Side-chain replacements in a nanobody against an Actinomycetes YceI-like protein

The target was the lipid/polyisoprenoid-binding YceI-like domain-containing protein from Actinomycetes: MSVEGTWNLSVSTPVGTMKAVLELRVQDTVLTGVARGAGEEVPLGDLALDGDRLTWKQSVTKPMRLNLAFDVTVDGDTLRGTSRAGRLPASKVTGERRTAPERRA

The starting nanobody, numbered sequentially along its chain, was: EVQLVESGGGLVQPGGSLTLSCAASGFTLSTYVNAWYRQAPGKKRELVAFIGPRGFINYMDSVKGRFTISRDNAKNSVYLQMNSLRAEDTAVYYCAALRFERVYESWGQGTLVTVSS

A model of the two together, with the target as the first chain:
Amino acid sequence: MSVEGTWNLSVSTPVGTMKAVLELRVQDTVLTGVARGAGEEVPLGDLALDGDRLTWKQSVTKPMRLNLAFDVTVDGDTLRGTSRAGRLPASKVTGERRTAPERRA
Amino acid sequence: EVQLVESGGGLVQPGGSLTLSCAASGFTLSTYVNAWYRQAPGKKRELVAFIGPRGFINYMDSVKGRFTISRDNAKNSVYLQMNSLRAEDTAVYYCAALRFERVYESWGQGTLVTVSS
Repeated sequence: MSVEGTWNLSVSTPVGTMKAVLELRVQDTVLTGVARGAGEEVPLGDLALDGDRLTWKQSVTKPMRLNLAFDVTVDGDTLRGTSRAGRLPASKVTGERRTAPERRA
Repeated sequence: EVQLVESGGGLVQPGGSLTLSCAASGFTLSTYVNAWYRQAPGKKRELVAFIGPRGFINYMDSVKGRFTISRDNAKNSVYLQMNSLRAEDTAVYYCAALRFERVYESWGQGTLVTVSS
């Protein structure tokens, strides 16, 4: 199963839905990624794929500095799961692989 | 052509220090997330530290306070100052430059850091 591509993520928190964009790539047999959201681009840490389960860690700076842990299940062009900040309750995550024409930044 | 070249690894005693360098050619390093990864034998690669294009810096917990990432835009280079080294820091260290839809990685040889008495 390929997880490569651009993913539009939504994180449902008690104070609203937060949006992010995730780029996943395999280069030289290594899965890597970068996330854009909350005013920053950050690399994905501890990125792992085990079957259809995709996990990673991600730093954010806004509204405050947090380290998020994502644990999602990928099903074709969709994903769903959780995002957790430390000991806080998990937030729901949904995502869809982008199908729009390719873009260059 | 695009290249990232790591250097500065070596053998060091516990408690010692090393500075790793990563020099980029063919692109401007500061417009990317610049990251250091490491991989010990039999283990998966792990993110150690990064500096973003706007200057946001973060570290994995086990290296906070011991490692410092920095960038010199004039030399198109990123550095990792490693102090108070421990045996657990032994690994091959790799640098990468990441941006949306573009990732540059130096996965050839890396630079080996060995921390041993």

All structures were computed rather than measured, as was each judgement that binding had strengthened, weakened or held steady.

The first mutant carried E105S in CDR3, and its predicted effect was positive. The glutamate had only grazed target Q27, whereas serine formed a hydrogen bond with it, and binder framework residue W107 came to rest against target V30. A short polar side chain probably fitted this space more easily. The mutant became the template, the best design so far and the basis for further replacement.

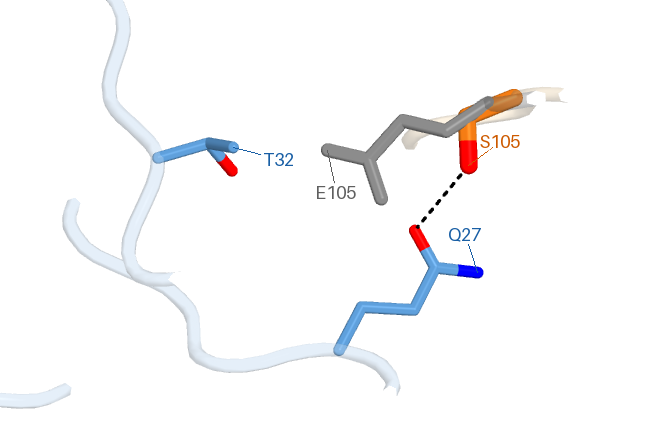
E105S beside target Q27 and T32, with the old side chain in gray, the new one in orange and target residues in blue. Dashes in these pictures mark polar contacts in a single prediction; the text goes by what most predictions agree on, which may be fewer bonds.

F50V, in CDR2, had a strongly negative predicted effect. The phenylalanine had lain against target V42, P43 and S59, and with valine the nanobody could not be placed with confidence. The smaller side chain may have been unable to cover this largely nonpolar patch. The template kept F50.

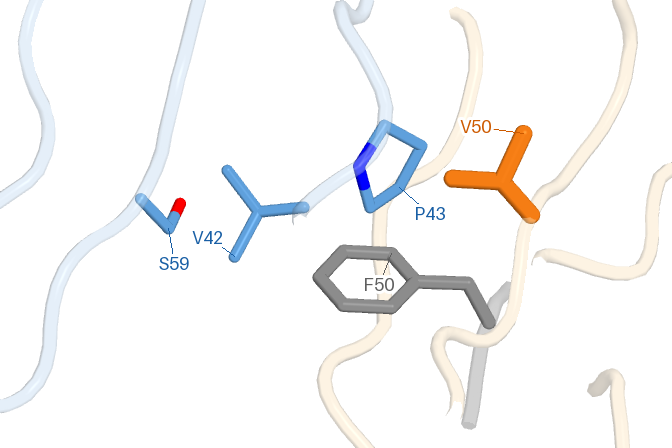
F50V with target V42, P43 and S59.

For V33L, in CDR1, the predicted effect was negative. Leucine preserved the valine's contacts with target E41 and P43 and also reached V34 and V42, while binder L98 met target V34 and binder F100 met target E41. These added contacts did not explain the decline, and V33 was retained.

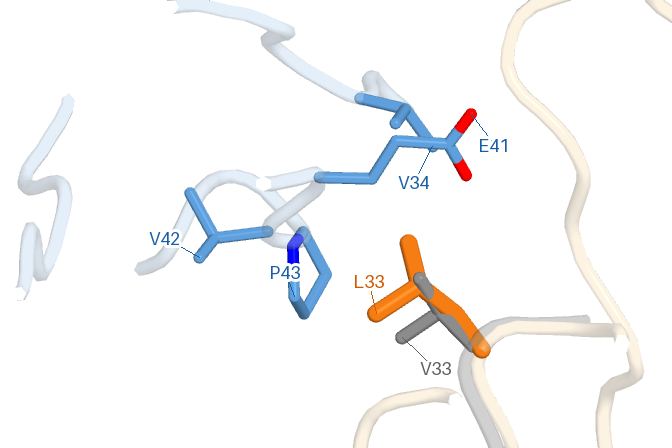
V33L among target V34, E41, V42 and P43.

The CDR3 replacement R99L was predicted to be strongly negative. Arginine had made only glancing contact with target V34 and E41, yet the mutant yielded no reliable model of the complex. R99, which stayed, may have supported the loop's shape or complemented the acidic surface nearby, but its direct contacts could not account for so large a loss.

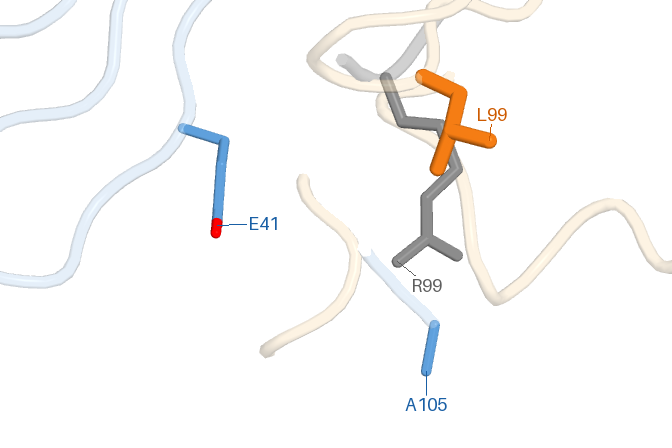
R99L shown with target E41 and A105.

With N58D, in CDR2, the predicted effect was positive. Asparagine had hydrogen-bonded to target S59 and N67. Aspartate gave up the N67 bond but kept the one to S59, sat closely against that serine and formed a salt bridge with target R65. Adding a complementary charge with almost no change in size was the likely benefit, and D58 joined S105 in the template.

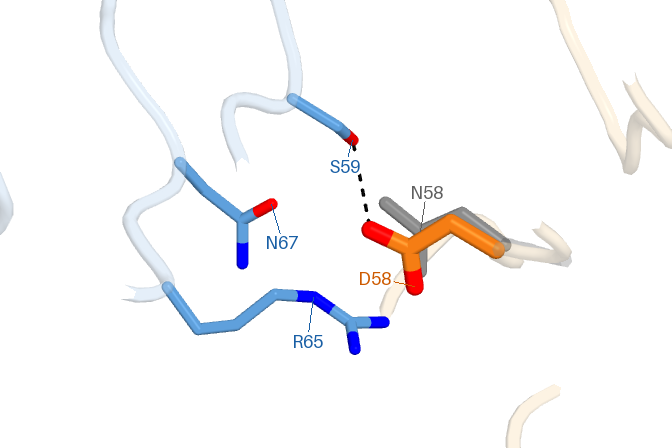
N58D near target S59, R65 and N67.

Reversing a CDR2 charge with R54E gave a negative predicted effect. The arginine had donated a hydrogen bond to the backbone of target G39, which glutamate merely brushed. A carboxylate cannot donate that bond and may also have been unwelcome near target E40, so R54 remained.

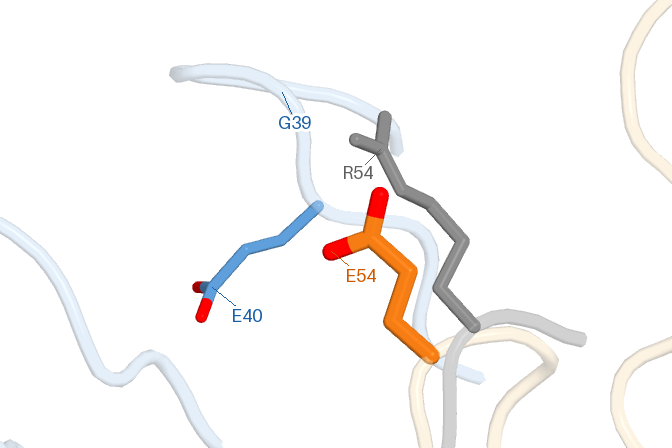
R54E beside target G39 and E40.

The prediction for F56Q, also in CDR2, was strongly negative. The ring had rested on target V42, S59, T61 and R65, whereas glutamine only skimmed E40 and E41, and binder F50 lost touch with target S59. A flexible amide apparently could not substitute for a broad nonpolar face. The mutant was set aside.

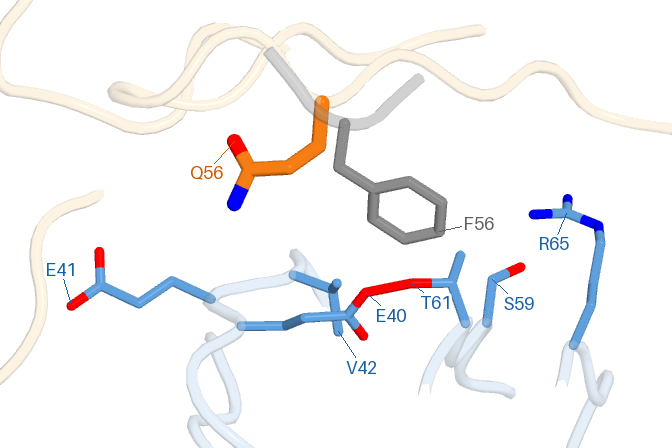
F56Q with target E40, E41, V42, S59, T61 and R65.

F100V, in CDR3, produced a strongly positive predicted effect. Phenylalanine had spread across target V21, L22, E23, V34 and R36. Of these, valine touched only V21 and R36, but it gained a backbone hydrogen bond with target E41. Binder E101 also formed a backbone hydrogen bond with target E23 and a salt bridge with target R98, and binder R54 paired with target E40, although binder F50 lost contact with target S59. The compact side chain probably let the loop settle where these polar interactions could form. V100 was carried forward in the template.

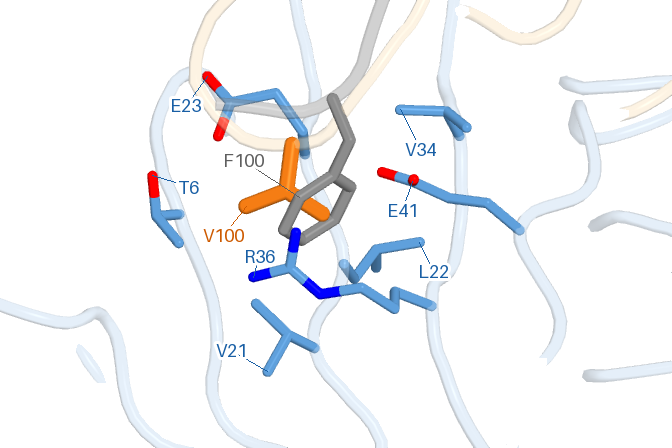
F100V among target residues including V21, E23, V34, R36 and E41.

On this template, the predicted effect of F50M was strongly negative. Phenylalanine had covered target V42 and P43, but methionine reached only P43, and binder F56 parted from target E40 and S59. New hydrogen bonds from the binder E101 backbone to target R25 and from binder W107 to target T32 did not compensate. Hydrophobicity alone seemed insufficient, and F50 was kept.

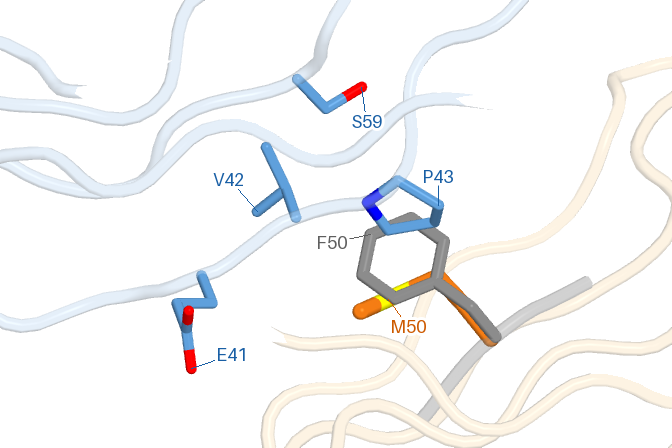
F50M near target E41, V42, P43 and S59.

G52A, in CDR2, was essentially neutral in the prediction. Glycine and alanine both lay at the edge of contact with target E41. Elsewhere, binder E101 gained a backbone hydrogen bond with target R25, while binder R54 lost its salt bridge to target E40. The methyl group appeared to be tolerated without adding anything, and it was not adopted.

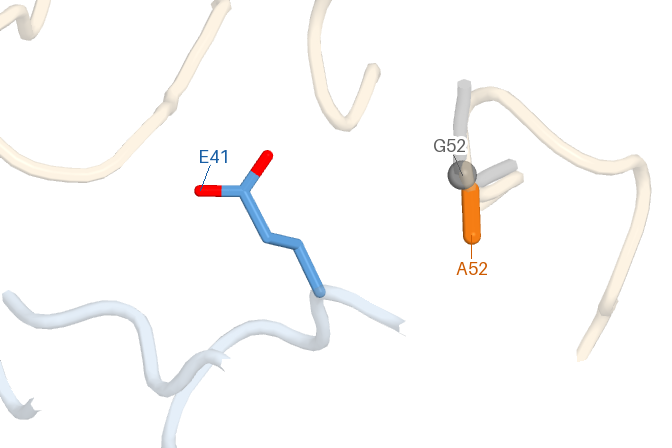
G52A beside target E41.

The F50I mutant showed a strongly negative predicted effect. Where phenylalanine had contacted target V42 and P43, isoleucine left the arrangement of the complex uncertain. Together with valine and methionine, this suggested that the patch needed the breadth of a flat ring. The template was unchanged.

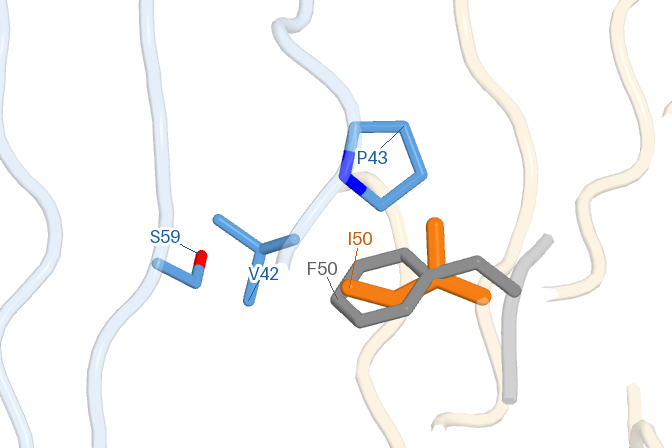
F50I with target V42, P43 and S59.

For V100R, the prediction was strongly negative. Arginine formed a salt bridge with target E41 and lay against E23 and R36, but it brought its positive charge close to that of R36. It also lost the valine's contact with target V21 and backbone bond to E41. The links from binder E101 to target E23 and R98, and from binder R54 to target E40, disappeared too. Bulk and repulsion plausibly outweighed the new ion pair, and V100 stayed.

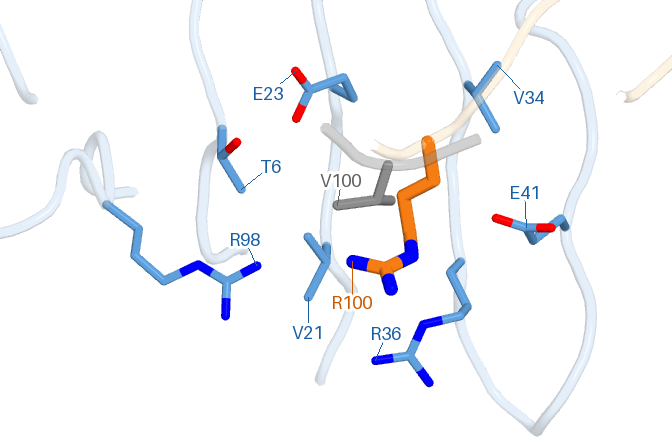
V100R among target residues including V21, E23, R36, E41 and R98.

V100Q likewise had a strongly negative predicted effect and was not kept. Glutamine preserved the contact with target V21 and the backbone bond to E41, but no longer rested on R36, and the salt bridge from binder R54 to target E40 was lost. Because glutamine is uncharged, a preference for a small nonpolar side chain best explained the results at this position.

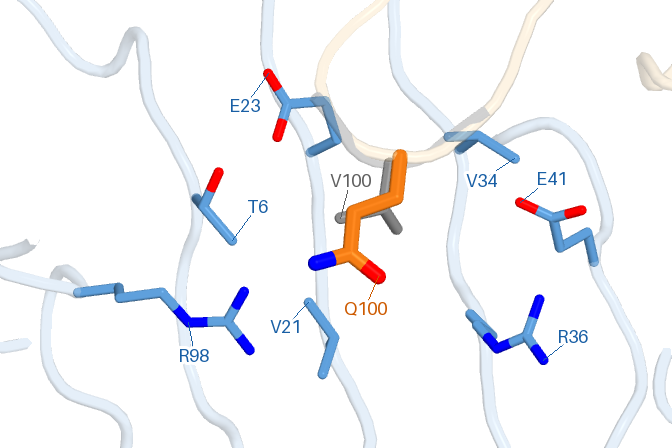
V100Q among target residues including V21, R36 and E41.

The predicted effect of F56D was negative. The ring's contacts with target E40, V42, S59, T61 and R65 gave way to a carboxylate near the similarly charged E40, which also lost its salt bridge with binder R54. Lost packing and repulsion probably both contributed, and the template retained F56.

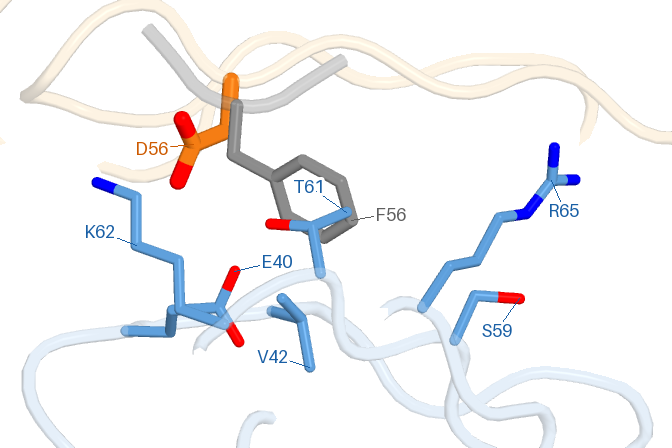
F56D with target E40, V42, S59, T61, K62 and R65.

D58L proved strongly negative in the prediction. Leucine still touched target S59 but could reproduce neither the aspartate's hydrogen bond to it nor the salt bridge with target R65. Binder L47, R54 and F56 also lost their interactions with target G45, E40 and S59, respectively. The site appeared to reward polar pairing over simple filling, so D58 remained.

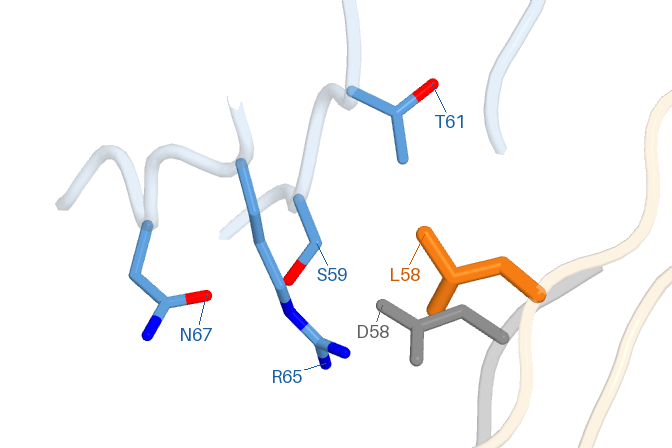
D58L near target S59, T61, R65 and N67.

With F56W, the predicted effect was negative. Tryptophan stayed against target E40 and V42 but left S59, T61 and R65, and binder K64 came near the like charge of target R65. Hydrogen bonds gained between the binder E101 backbone and target R25, and between binder W107 and target T32, did not offset this. The fit seemed to depend on ring size as well as aromatic character, and phenylalanine was retained.

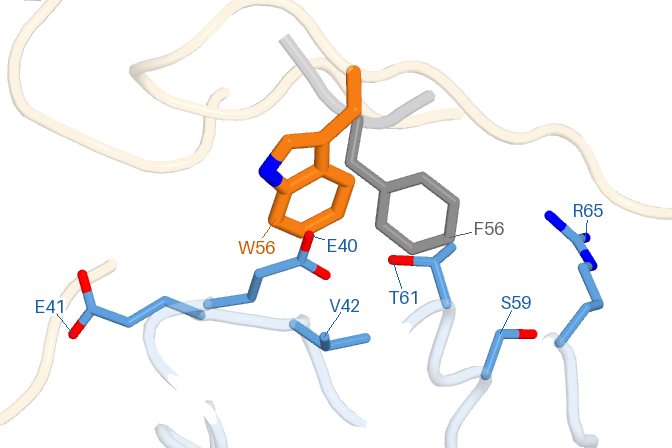
F56W with target E40, E41, V42, S59, T61 and R65.

The replacement F50E gave a strongly negative predicted effect and was discarded. No dependable binding geometry emerged once glutamate replaced the ring that had covered target V42 and P43. Burying a charge against these nonpolar residues would be costly, although loss of the ring was the feature shared by every mutant at this position.

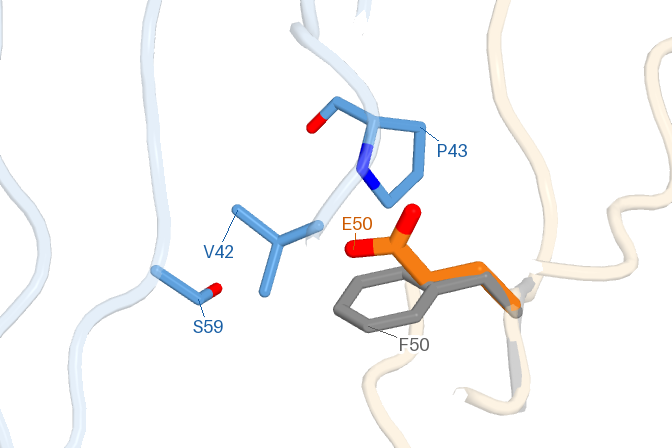
The F50E mutant laid onto the earlier design's pose, with target V42, P43 and S59.

V103P, in CDR3, had a roughly neutral predicted effect. Valine had leaned on target R25 and made a backbone hydrogen bond with Q27, whereas proline, which has no amide hydrogen, lacked that bond and scarcely reached R25. Binder R54 lost its salt bridge to target E40, but binder V100 gained contact with target V34, A35 and E41. These changes may have balanced out, and the template kept V103.

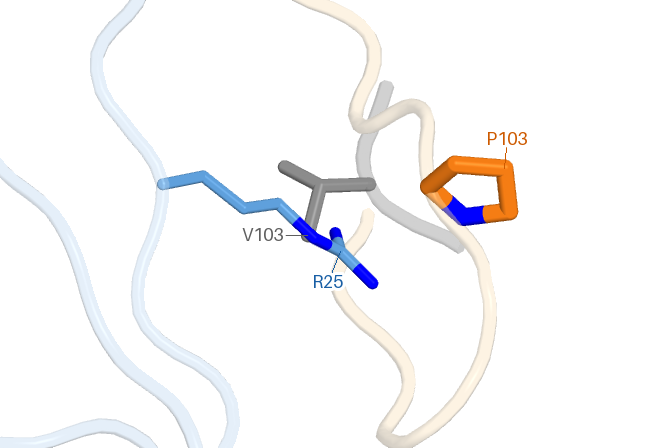
V103P beside target R25, with the old binder laid onto the new pose.

The best design overall combined E105S, N58D and F100V. Its interface was modelled with confidence, and the predicted effect relative to the starting nanobody was strongly positive. Its sequence was: EVQLVESGGGLVQPGGSLTLSCAASGFTLSTYVNAWYRQAPGKKRELVAFIGPRGFIDYMDSVKGRFTISRDNAKNSVYLQMNSLRAEDTAVYYCAALRVERVYSSWGQGTLVTVSS

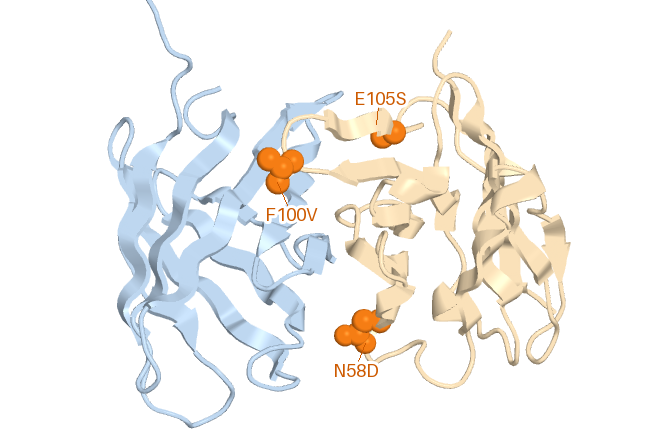
The whole final complex, with the target in pale blue, the binder in pale orange and the side chains changed by E105S, N58D and F100V as orange spheres.

Taken together, the predictions favored a binder with phenylalanines at CDR2 positions 50 and 56, covering the target surface around V42, P43, S59 and T61. Beside these rings they favored complementary charges, with binder R54 facing target G39 and E40 and binder D58 facing target S59 and R65. In CDR3, they preferred a compact nonpolar valine at position 100, against target V21 and R36, and a short hydrogen-bonding serine at 105, next to target Q27. Valine was also preferred to leucine at binder position 33, and arginine to leucine at 99, for reasons the contacts left unclear, while alanine at 52 and proline at 103 made little difference. The changes to avoid, by these predictions, were removing either phenylalanine ring, enlarging the one at 56, placing an acid at 54 or 56 near target E40, making position 58 nonpolar, and putting a bulky or long polar side chain at 100.